Researcher: The target is a bacterial Mth938-like domain-containing protein: MITGYRFGKIVIDGKPFTHDLILIGNEIKPDWWRTESHRLDIEDIRSVIEEAHPTILVLGAGKFGMMKVPEETKNWLTAQGVQLIVETTGKAVKIYNRLSETQNIVGAFHISC

The starting nanobody, numbered sequentially along its chain, is: QVQLQESGGGLVQAGSSLRLACAATGSTVSDLFVGWYRQAPGKQRGMVAIILTSGEIVYADSVKGRFTISRDNAKNTVYLQMNSLKPEDTATYYCHAFPSDSDEYKGDYDEYWGQGTQVTVSS

Predicted structure:
């Protein structure tokens, strides 16, 4: 599904995107915004987790991995039955492609700093 | 170039244990994302377990609590300890790896597969 990534650009099935986004199976939720750009709060992902009920959330934390996940958010995800994987976005896209073949997963990707 | 060699497969009875080993050459396992995948005849290849460079591990739901992946940096080897084996675990098991240092993705990436080792679990 993800067919390319570089700083500021992610390609999904040949279609380029230049803003952060969320993937749920074959569905693309473009223009993903967070209250704090380098922090993942519960409210940034609550509706997606409640819609998809994934077992795994793969977070692309930006090219340099600068996005932080507060302990409150980690605890909330665990309570939802969701395993959180945090990597730089270049690594996260590869992990997402491998896991999405057989797992119920959500990918949330910060594509810049 | 990275090469992966699996070992430890065999024929065992249900309830038995096996340990698979994946020995790497051409790169250090701590610099790779390494995983075990399995494929039964007529089925898609499926993830069993992945160990990230951070040491974080992902398991398939069907093996949680029974299988343990681990990394031994001194032997440059990743293991899959398989306990409480079931006939449904019968498959060819493949070691897979890709480098952790990529900051771009342009389609295919450098990924490496072993030749596979057969695990057969009889009832």
């Amino acid at each position: 599904m993800i067919t390319g990534y570089r700083f500021g650009k992610i390609v999904i099935d040949g279609k380029p995107f230049t803003h952060d986004l969320i993937l749920i199976g074959n569905e693309i939720k473009p223009d993903w915004w967070r209250t704090e750009s380098h922090r993942l709060d519960i409210e940034d992902i609550r509706s997606v987790i409640e819609e998809a009920h994934p077992t795994i959330l793969v977070l692309g934390a930006g090219k340099f991995g600068m996005m932080k996940v507060p302990e409150e958010t980690k605890n909330w995800l665990t309570a939802q039955g969701v395993q959180l994987i945090v990597e730089t976005t270049g690594k996260a896209v590869k992990i997402y492609n491998r896991l999405s073949e057989t797992q119920n997963i959500v990918g949330a990707f910060h594509i810049s700093c | 170039q990275v090469q992966l060699q699996e070992s430890g497969g065999g024929l065992v009875q249900a309830g038995s244990s096996l340990r698979l080993a994946c020995a790497a050459t051409g790169s250090t396992v701590s610099d790779l994302f390494v995983g075990w995948y399995r494929q039964a005849p007529g089925k898609q290849r499926g993830m069993v377990a992945i160990i990230l460079t951070s040491g974080e591990i992902v398991y398939a739901d069907s093996v949680k609590g029974r299988f343990t992946i681990s990394r031994d940096n001194a032997k440059n080897t990743v293991y899959l300890q398989m306990n409480s084996l079931k006939p449904e675990d019968t498959a060819t098991y493949y070691c897979h790896a890709f480098p952790s240092d990529s900051d771009e993705y342009k389609g295919d990436y450098d990924e490496y597969w072993g030749q596979g080792t057969q695990v057969t679990v009889s009832s």

Modeller: Every structure and outcome here is a computed view of the interface, not a laboratory measurement.

Researcher: In the binder's CDR3, Phe98 and Tyr109 both rest against target Lys94. Claim: p.Phe98Arg + p.Tyr109Ser is predicted to bind better than the starting design. Agree or disagree?

Modeller: Disagree; it is predicted to bind far worse, so the start remains the working design. The binder has no reliable placement. Removing both rings and putting a positive charge near target Lys94 and Arg98 probably costs too much.

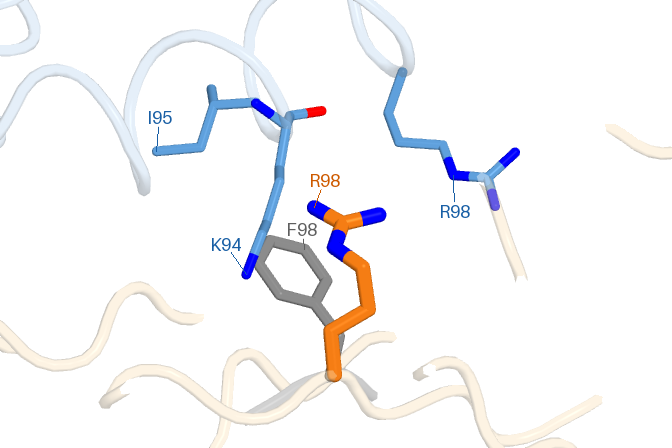
p.Phe98Arg beside target Lys94, Ile95 and Arg98, with the old side chain gray, the new one orange and target residues blue. Only one of the repeated predictions is pictured each time, with dashes for its possible hydrogen bonds; the text goes by what most predictions agree on, which may be fewer bonds.

Researcher: CDR2's Glu56 grazes the target strand at Gln83, Leu84 and Ile85, while CDR3's Glu104 lies against target Arg6. Should p.Glu56Gln + p.Glu104Gly keep, gain or lose binding?

Modeller: A large gain is predicted, making this the working design. Gln56 meets target Ile85 and hydrogen-bonds to Glu87 and the Val86 backbone. Binder Ser54 also bonds to Glu87, whereas Gly104 only brushes target Tyr5. A neutral amide plausibly suits Glu87 better than another acid, though neither mutation is tested alone.

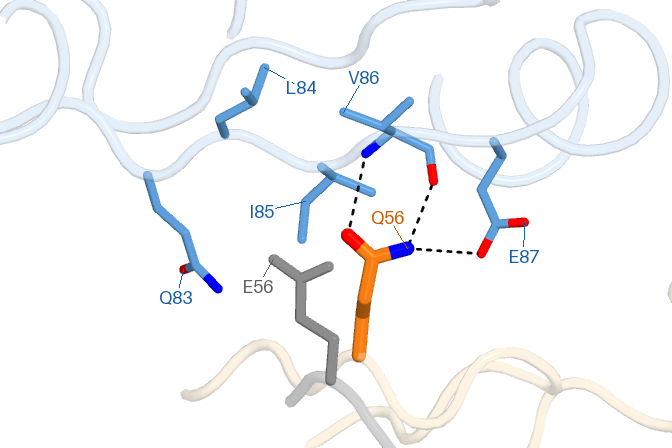
p.Glu56Gln beside target residues Gln83 to Glu87.

Researcher: CDR1's Phe33 covers target Lys91 and Ile95, and the backbone of CDR3's Asp101 bonds to target Lys94. Is p.Phe33Met + p.Asp101Arg favourable?

Modeller: No, it is predicted to be strongly unfavourable. Met33 keeps the same partners, but Arg101 finds no stable contact, and the CDR2 bonds to target Glu87 disappear. Arginine may be unwelcome near those lysines.

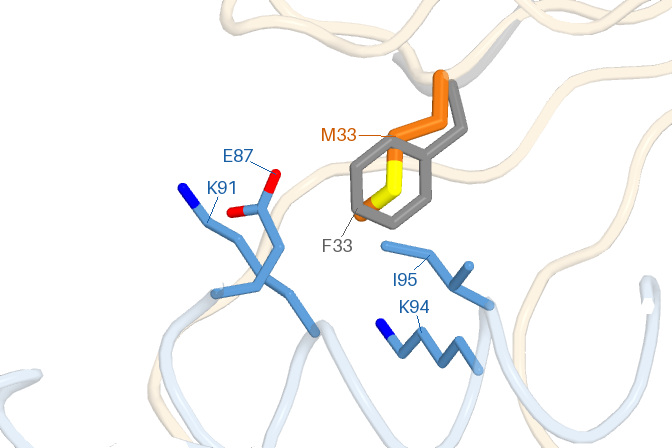
p.Phe33Met with target Glu87, Lys91, Lys94 and Ile95.

Researcher: Binder Asp101 has that backbone bond, and its neighbour Ser102 sits against target Gly90. Claim: p.Asp101Asn + p.Ser102Asp improves predicted binding.

Modeller: Agree, and it becomes the working design. Asn101 keeps the backbone bond and adds side-chain bonding to target Lys94. Asp102 bonds to target Thr88, reaches Lys63 through its backbone, and contacts Gly90 and Lys91. The acid seems well placed among these lysines.

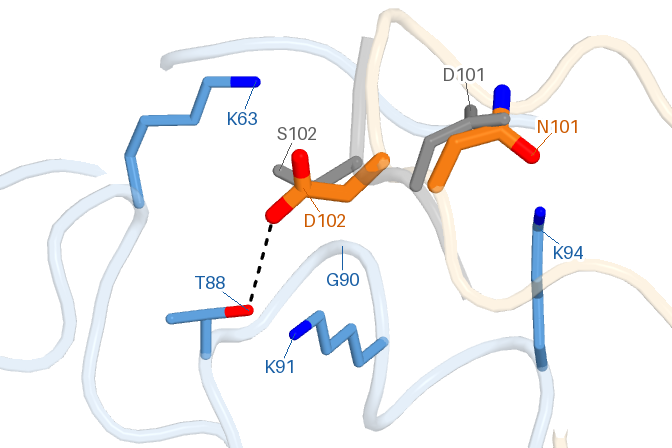
p.Asp101Asn + p.Ser102Asp with target Lys63, Thr88, Gly90, Lys91 and Lys94.

Researcher: Besides those Asp102 contacts, CDR3's Gly107 bonds backbone to backbone with target Thr3. Does p.Asp102Ser + p.Gly107Asp keep, gain or lose binding?

Modeller: It is expected to lose binding and is set aside. Ser102 only skims target Gly90, Asp107 has no lasting partner, and binder Tyr105 lets go of target Ile2, Tyr5 and Val93. The loop apparently loosens at both sites.

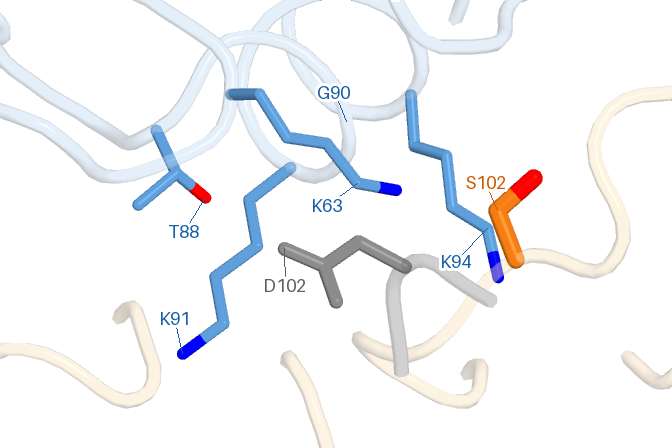
p.Asp102Ser with target Lys63, Thr88, Gly90, Lys91 and Lys94.

Researcher: Is p.Phe33Ile + p.Gln56Val favourable? Binder Phe33 covers target Lys91 and Ile95, and Gln56 engages Ile85, Val86 and Glu87.

Modeller: No, predicted binding falls sharply. Ile33 retains only target Ile95, and Val56 just grazes Gln83. Valine's side chain cannot hydrogen-bond, which probably contributes, and binder Ser54 also loses target Glu87.

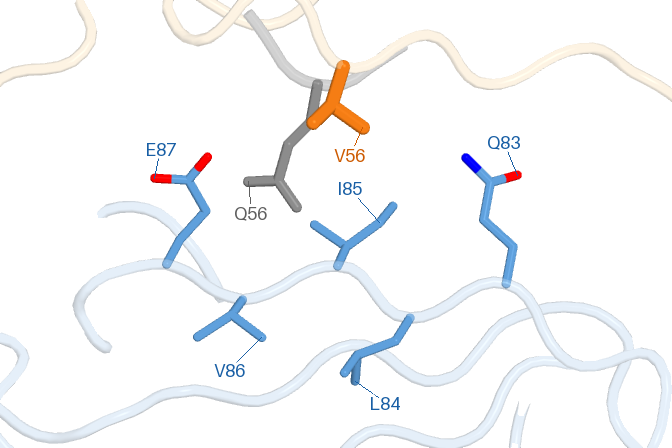
p.Gln56Val beside target residues Gln83 to Glu87.

Researcher: In CDR3, Gly104 brushes target Tyr5, Lys106 brushes Thr3, and Gly107 pairs with the Thr3 backbone. Claim: p.Gly104Glu + p.Lys106Pro + p.Gly107Asp is the better predicted binder.

Modeller: Agree; this is now the working design. Pro106 settles against target Ile2, Thr3, Gly4, Val93 and Lys94, the patch binder Tyr105 originally filled, and its backbone bonds to Asn97. Glu104 pairs with the target's Tyr5 backbone and contacts Arg6, Asp107 meets Met1 and Thr3, and Asp102 forms a salt bridge with Lys63. The loop seems to slip along by a residue, perhaps held by the rigid proline, which could explain why Asp107 fits now.

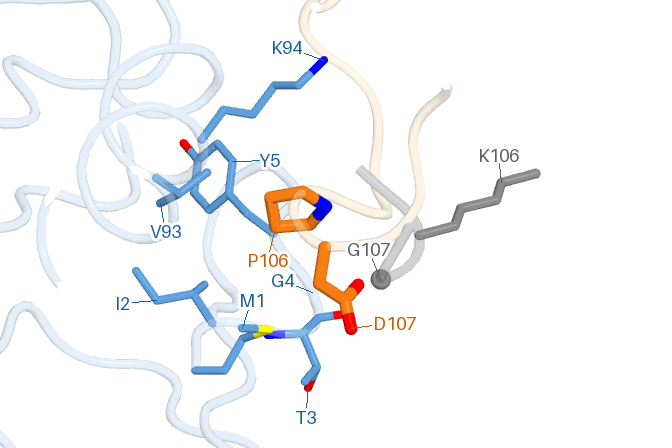
p.Lys106Pro + p.Gly107Asp, the old binder overlaid on the new pose, with target Met1 to Tyr5, Val93 and Lys94.

Researcher: CDR2's Ile50 grazes target Arg98 and Leu99, CDR3's Tyr105 now only grazes Thr3, and Glu111 salt-bridges to Arg98. What is expected of p.Ile50Val + p.Tyr105Phe + p.Glu111Asp?

Modeller: A large loss of predicted binding. Val50 skims target Leu99 and Asp111 keeps the bridge, but Phe105 moves into the patch around target Gly4 and Val93, and binder Asp102 loses its Lys63 bridge. The ring may pull the loop back toward its earlier arrangement.

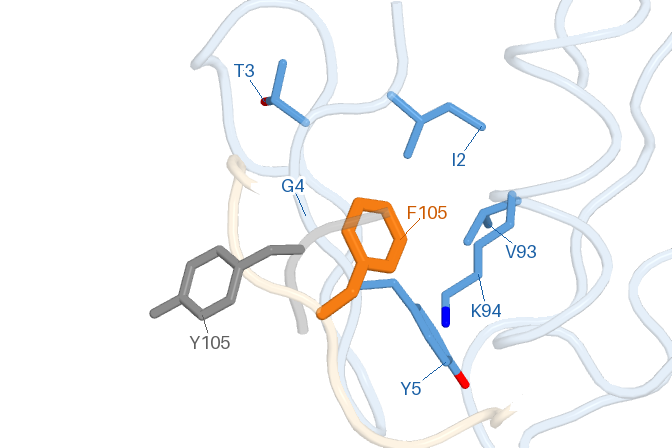
p.Tyr105Phe with target Ile2 to Tyr5, Val93 and Lys94.

Researcher: Binder Ser54 bonds to target Glu87, and Glu104 holds Tyr5 and Arg6. Is p.Ser54Thr + p.Glu104Trp favourable?

Modeller: No, it is modelled as far worse. Thr54 keeps its bond, but Trp104 enters the patch around target Gly4 and Val93. Binder Pro106 loses target Ile2 and the Lys63 bridge breaks, suggesting that the big ring competes with proline.

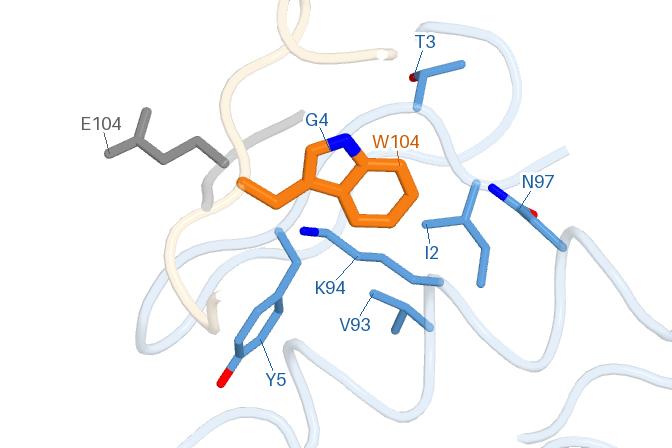
p.Glu104Trp with target Ile2 to Tyr5, Val93, Lys94 and Asn97.

Researcher: CDR3's Asp103 has no regular partner, and Tyr105 grazes target Thr3. Claim: p.Asp103His + p.Tyr105Ile improves predicted binding.

Modeller: Disagree; the prediction is far worse. His103 and Ile105 touch as little as their predecessors, so their own contacts do not explain it. Binder Pro106 loses target Ile2 and Lys94, and the Lys63 bridge goes, hinting at a changed loop shape.

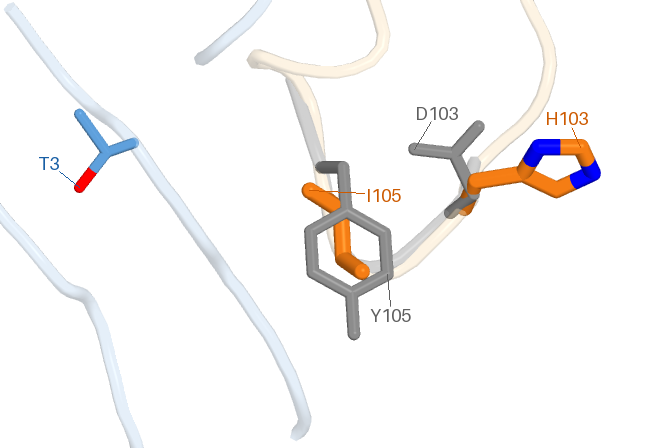
p.Asp103His + p.Tyr105Ile with target Thr3.

Researcher: With binder Tyr105 grazing target Thr3 and Tyr109 lying against Lys94, does p.Tyr105Val + p.Tyr109Met keep, gain or lose binding?

Modeller: It is predicted to lose a great deal. Val105 moves onto target Gly4, Val93 and Lys94, while Met109 only skims Met1 and Asn97. Binder Glu104 no longer pairs with target Tyr5, so the loop again appears displaced.

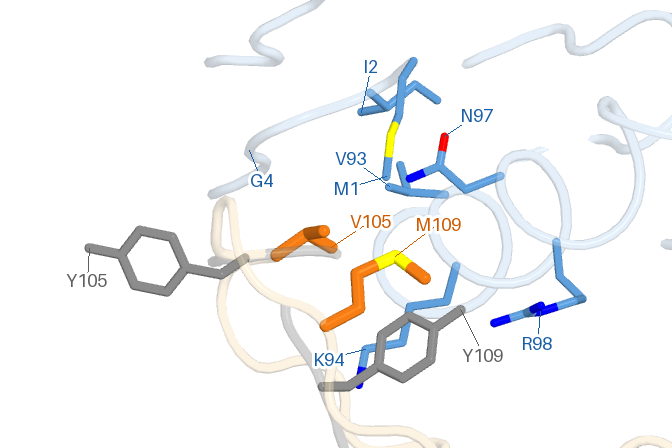
p.Tyr105Val + p.Tyr109Met with target Met1, Ile2, Gly4, Val93, Lys94, Asn97 and Arg98.

Researcher: Binder Gln56 engages target Ile85 to Glu87, and CDR3's Ser100 lightly touches Lys91 and Lys94. Is p.Gln56Lys + p.Ser100Asn favourable?

Modeller: No, the computed loss is large. Asn100 bonds to target Lys91, but Lys56 merely brushes Leu84, and binder Leu52, Ser54 and Ile57 all lose contacts. Glutamine's fit seems to matter more than offering target Glu87 an opposite charge.

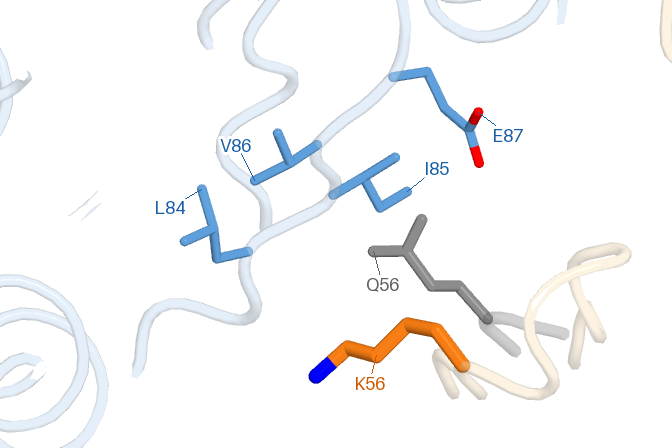
p.Gln56Lys beside target Leu84 to Glu87.

Researcher: The backbone of CDR2's Ile57 bonds to target Gln83, and Ser100 skims Lys91 and Lys94. Claim: p.Ile57Leu + p.Ser100Phe is the better predicted binder.

Modeller: Disagree; it is predicted to be much worse. Leu57 keeps the bond and Phe100 leans on target Lys91, but binder Gln56 trades target Val86 and Glu87 for the Leu84 backbone. Either mutation might nudge CDR2 out of position.

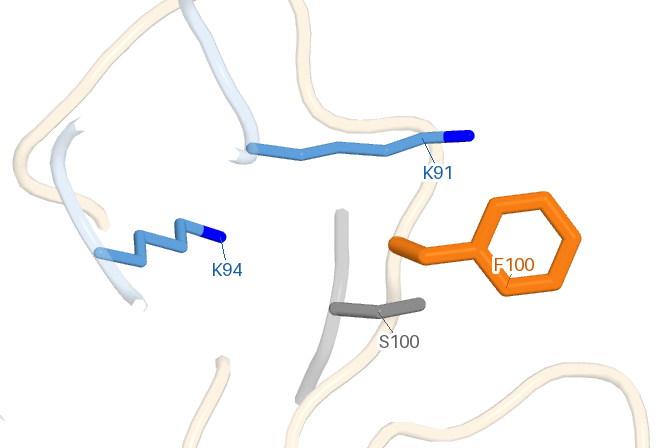
p.Ser100Phe with target Lys91 and Lys94.

Researcher: Binder Ile50 grazes target Arg98 and Leu99, and Tyr109 rests on Lys94. What is the outlook for p.Ile50Trp + p.Tyr109Gln?

Modeller: Predicted binding drops steeply. Trp50 presses against target Ile95, Arg98 and Leu99, but binder Val58 loses Leu99, His96 loses its bond to Arg98, and Gln109 has no consistent contact. Crowding at the helix and the missing tyrosine may both contribute.

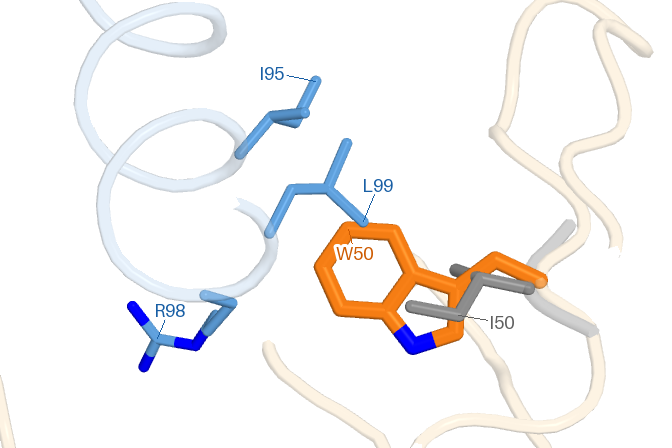
p.Ile50Trp with target Ile95, Arg98 and Leu99.

Researcher: The backbone of CDR3's Pro99 bonds to target Lys94, and Pro106 fills the patch between target Ile2 and Val93. Is p.Pro99Leu + p.Pro106Val favourable?

Modeller: No, it is expected to be very unfavourable. Leu99 only grazes target Lys94, Val106 keeps just Val93 and Lys94, and the Lys63 bridge is lost. The prolines probably help shape the loop.

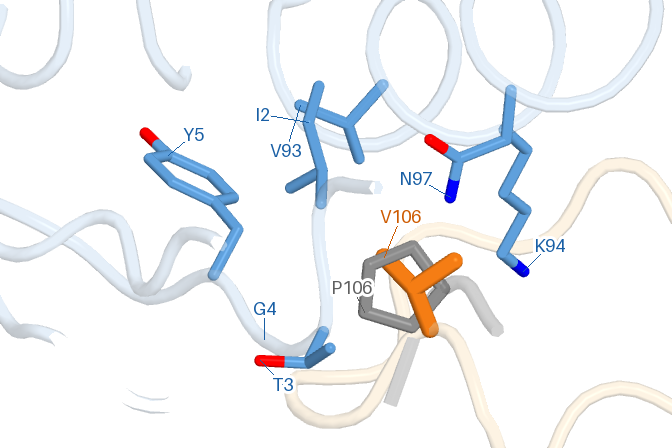
p.Pro106Val with target Ile2 to Tyr5, Val93, Lys94 and Asn97.

Researcher: Binder Pro99 bonds to target Lys94, and Glu104 holds Tyr5 and Arg6. Claim: p.Pro99Gly + p.Glu104Gly improves predicted binding.

Modeller: Disagree; it is modelled as far weaker. Gly99 skims target Lys94, Gly104 skims Gly4 and Tyr5, and binder Pro106 loses its bond to Asn97. Gly104 belonged to earlier working designs, so the cost may come from Gly99 or from flexibility in the rearranged loop.

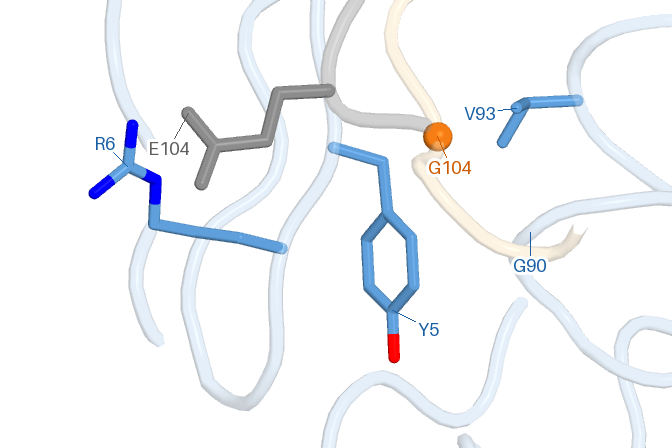
p.Glu104Gly with target Tyr5, Arg6, Gly90 and Val93.

Researcher: CDR2's Leu52 contacts target Ile95, and CDR3's Asp107 meets Met1 and Thr3. Does p.Leu52Met + p.Asp107Gly keep, gain or lose binding?

Modeller: A large loss is predicted. Met52 adds target Ile85, and Gly107 pairs with the Thr3 backbone again. Binder Tyr105 returns to target Ile2 and Thr3, while Asp102 loses Lys63 and Gly90. Glycine may let the loop slide back.

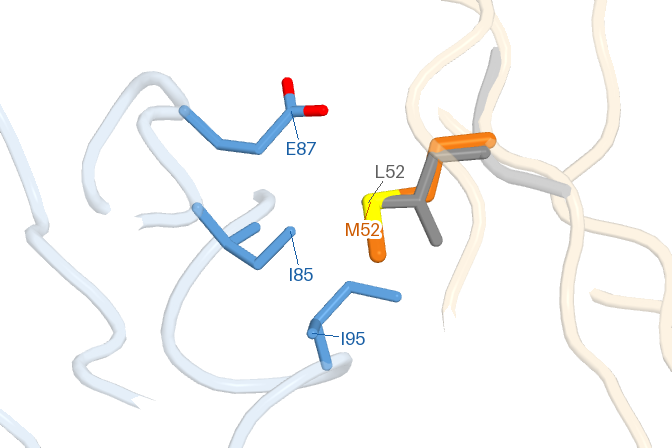
p.Leu52Met with target Ile85, Glu87 and Ile95.

Researcher: Binder Ser54 bonds to target Glu87, and Asp102 bridges to Lys63 and contacts Gly90. Is p.Ser54Thr + p.Asp102Ser favourable?

Modeller: No, predicted binding is far worse. The binder shifts, leaving Thr54 only grazing target Glu87 and Ser102 grazing Lys94, while Gln56 loses Val86 and Glu87. Losing the acid plausibly removes an anchor, though threonine may share the blame.

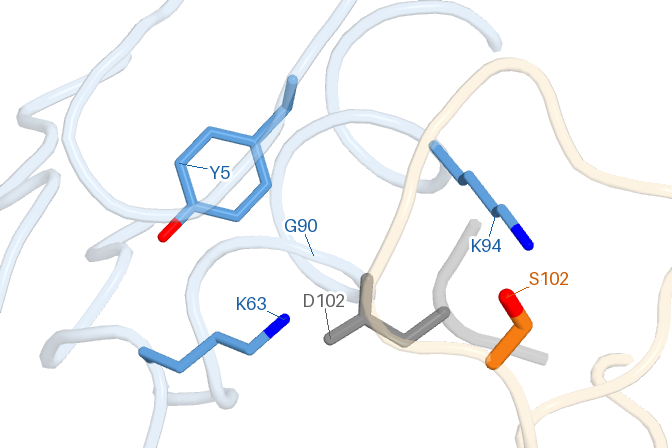
p.Asp102Ser with target Tyr5, Lys63, Gly90 and Lys94.

Researcher: Which design is best overall?

Modeller: The working design, carrying p.Glu56Gln + p.Asp101Asn + p.Ser102Asp + p.Lys106Pro + p.Gly107Asp, with Glu104 restored. It has a confidently modelled interface and is predicted to bind far better than the start: QVQLQESGGGLVQAGSSLRLACAATGSTVSDLFVGWYRQAPGKQRGMVAIILTSGQIVYADSVKGRFTISRDNAKNTVYLQMNSLKPEDTATYYCHAFPSNDDEYPDDYDEYWGQGTQVTVSS

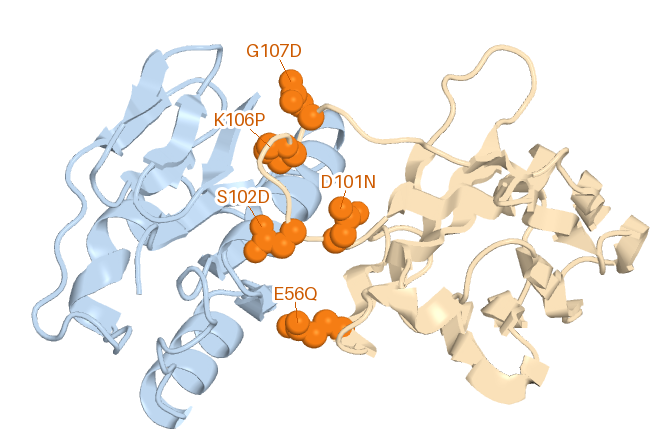
The whole final complex, target pale blue and binder pale orange, with side chains that differ from the start as orange spheres.

Researcher: What does this target want from a binder?

Modeller: Every variant combines mutations, so individual preferences are inferred. Along the target strand from Gln83 to Glu87, the predictions favour neutral hydrogen-bonding side chains, binder Ser54 and Gln56, supported by the Ile57 backbone. Against the target helix from Lys91 to Leu99, they favour nonpolar or aromatic cover from binder Phe33, Leu52, Val58, Phe98 and Tyr109. Acids suit the target's basic residues: binder Asp102 for Lys63, and Glu111 for Arg98.

They also favour a well-shaped CDR3, with the Pro99 and Asn101 backbones bonding to target Lys94, Glu104 pairing with Tyr5, and Pro106 in the patch by Gly4 and Val93, followed by Asp107. They disfavour arginine near the target's lysines, loss of the binder's prolines or Asp102, and hydrophobic replacements at binder positions 104 and 105 that may compete with Pro106. Added contact at one residue brings no predicted benefit in variants where these anchors come loose.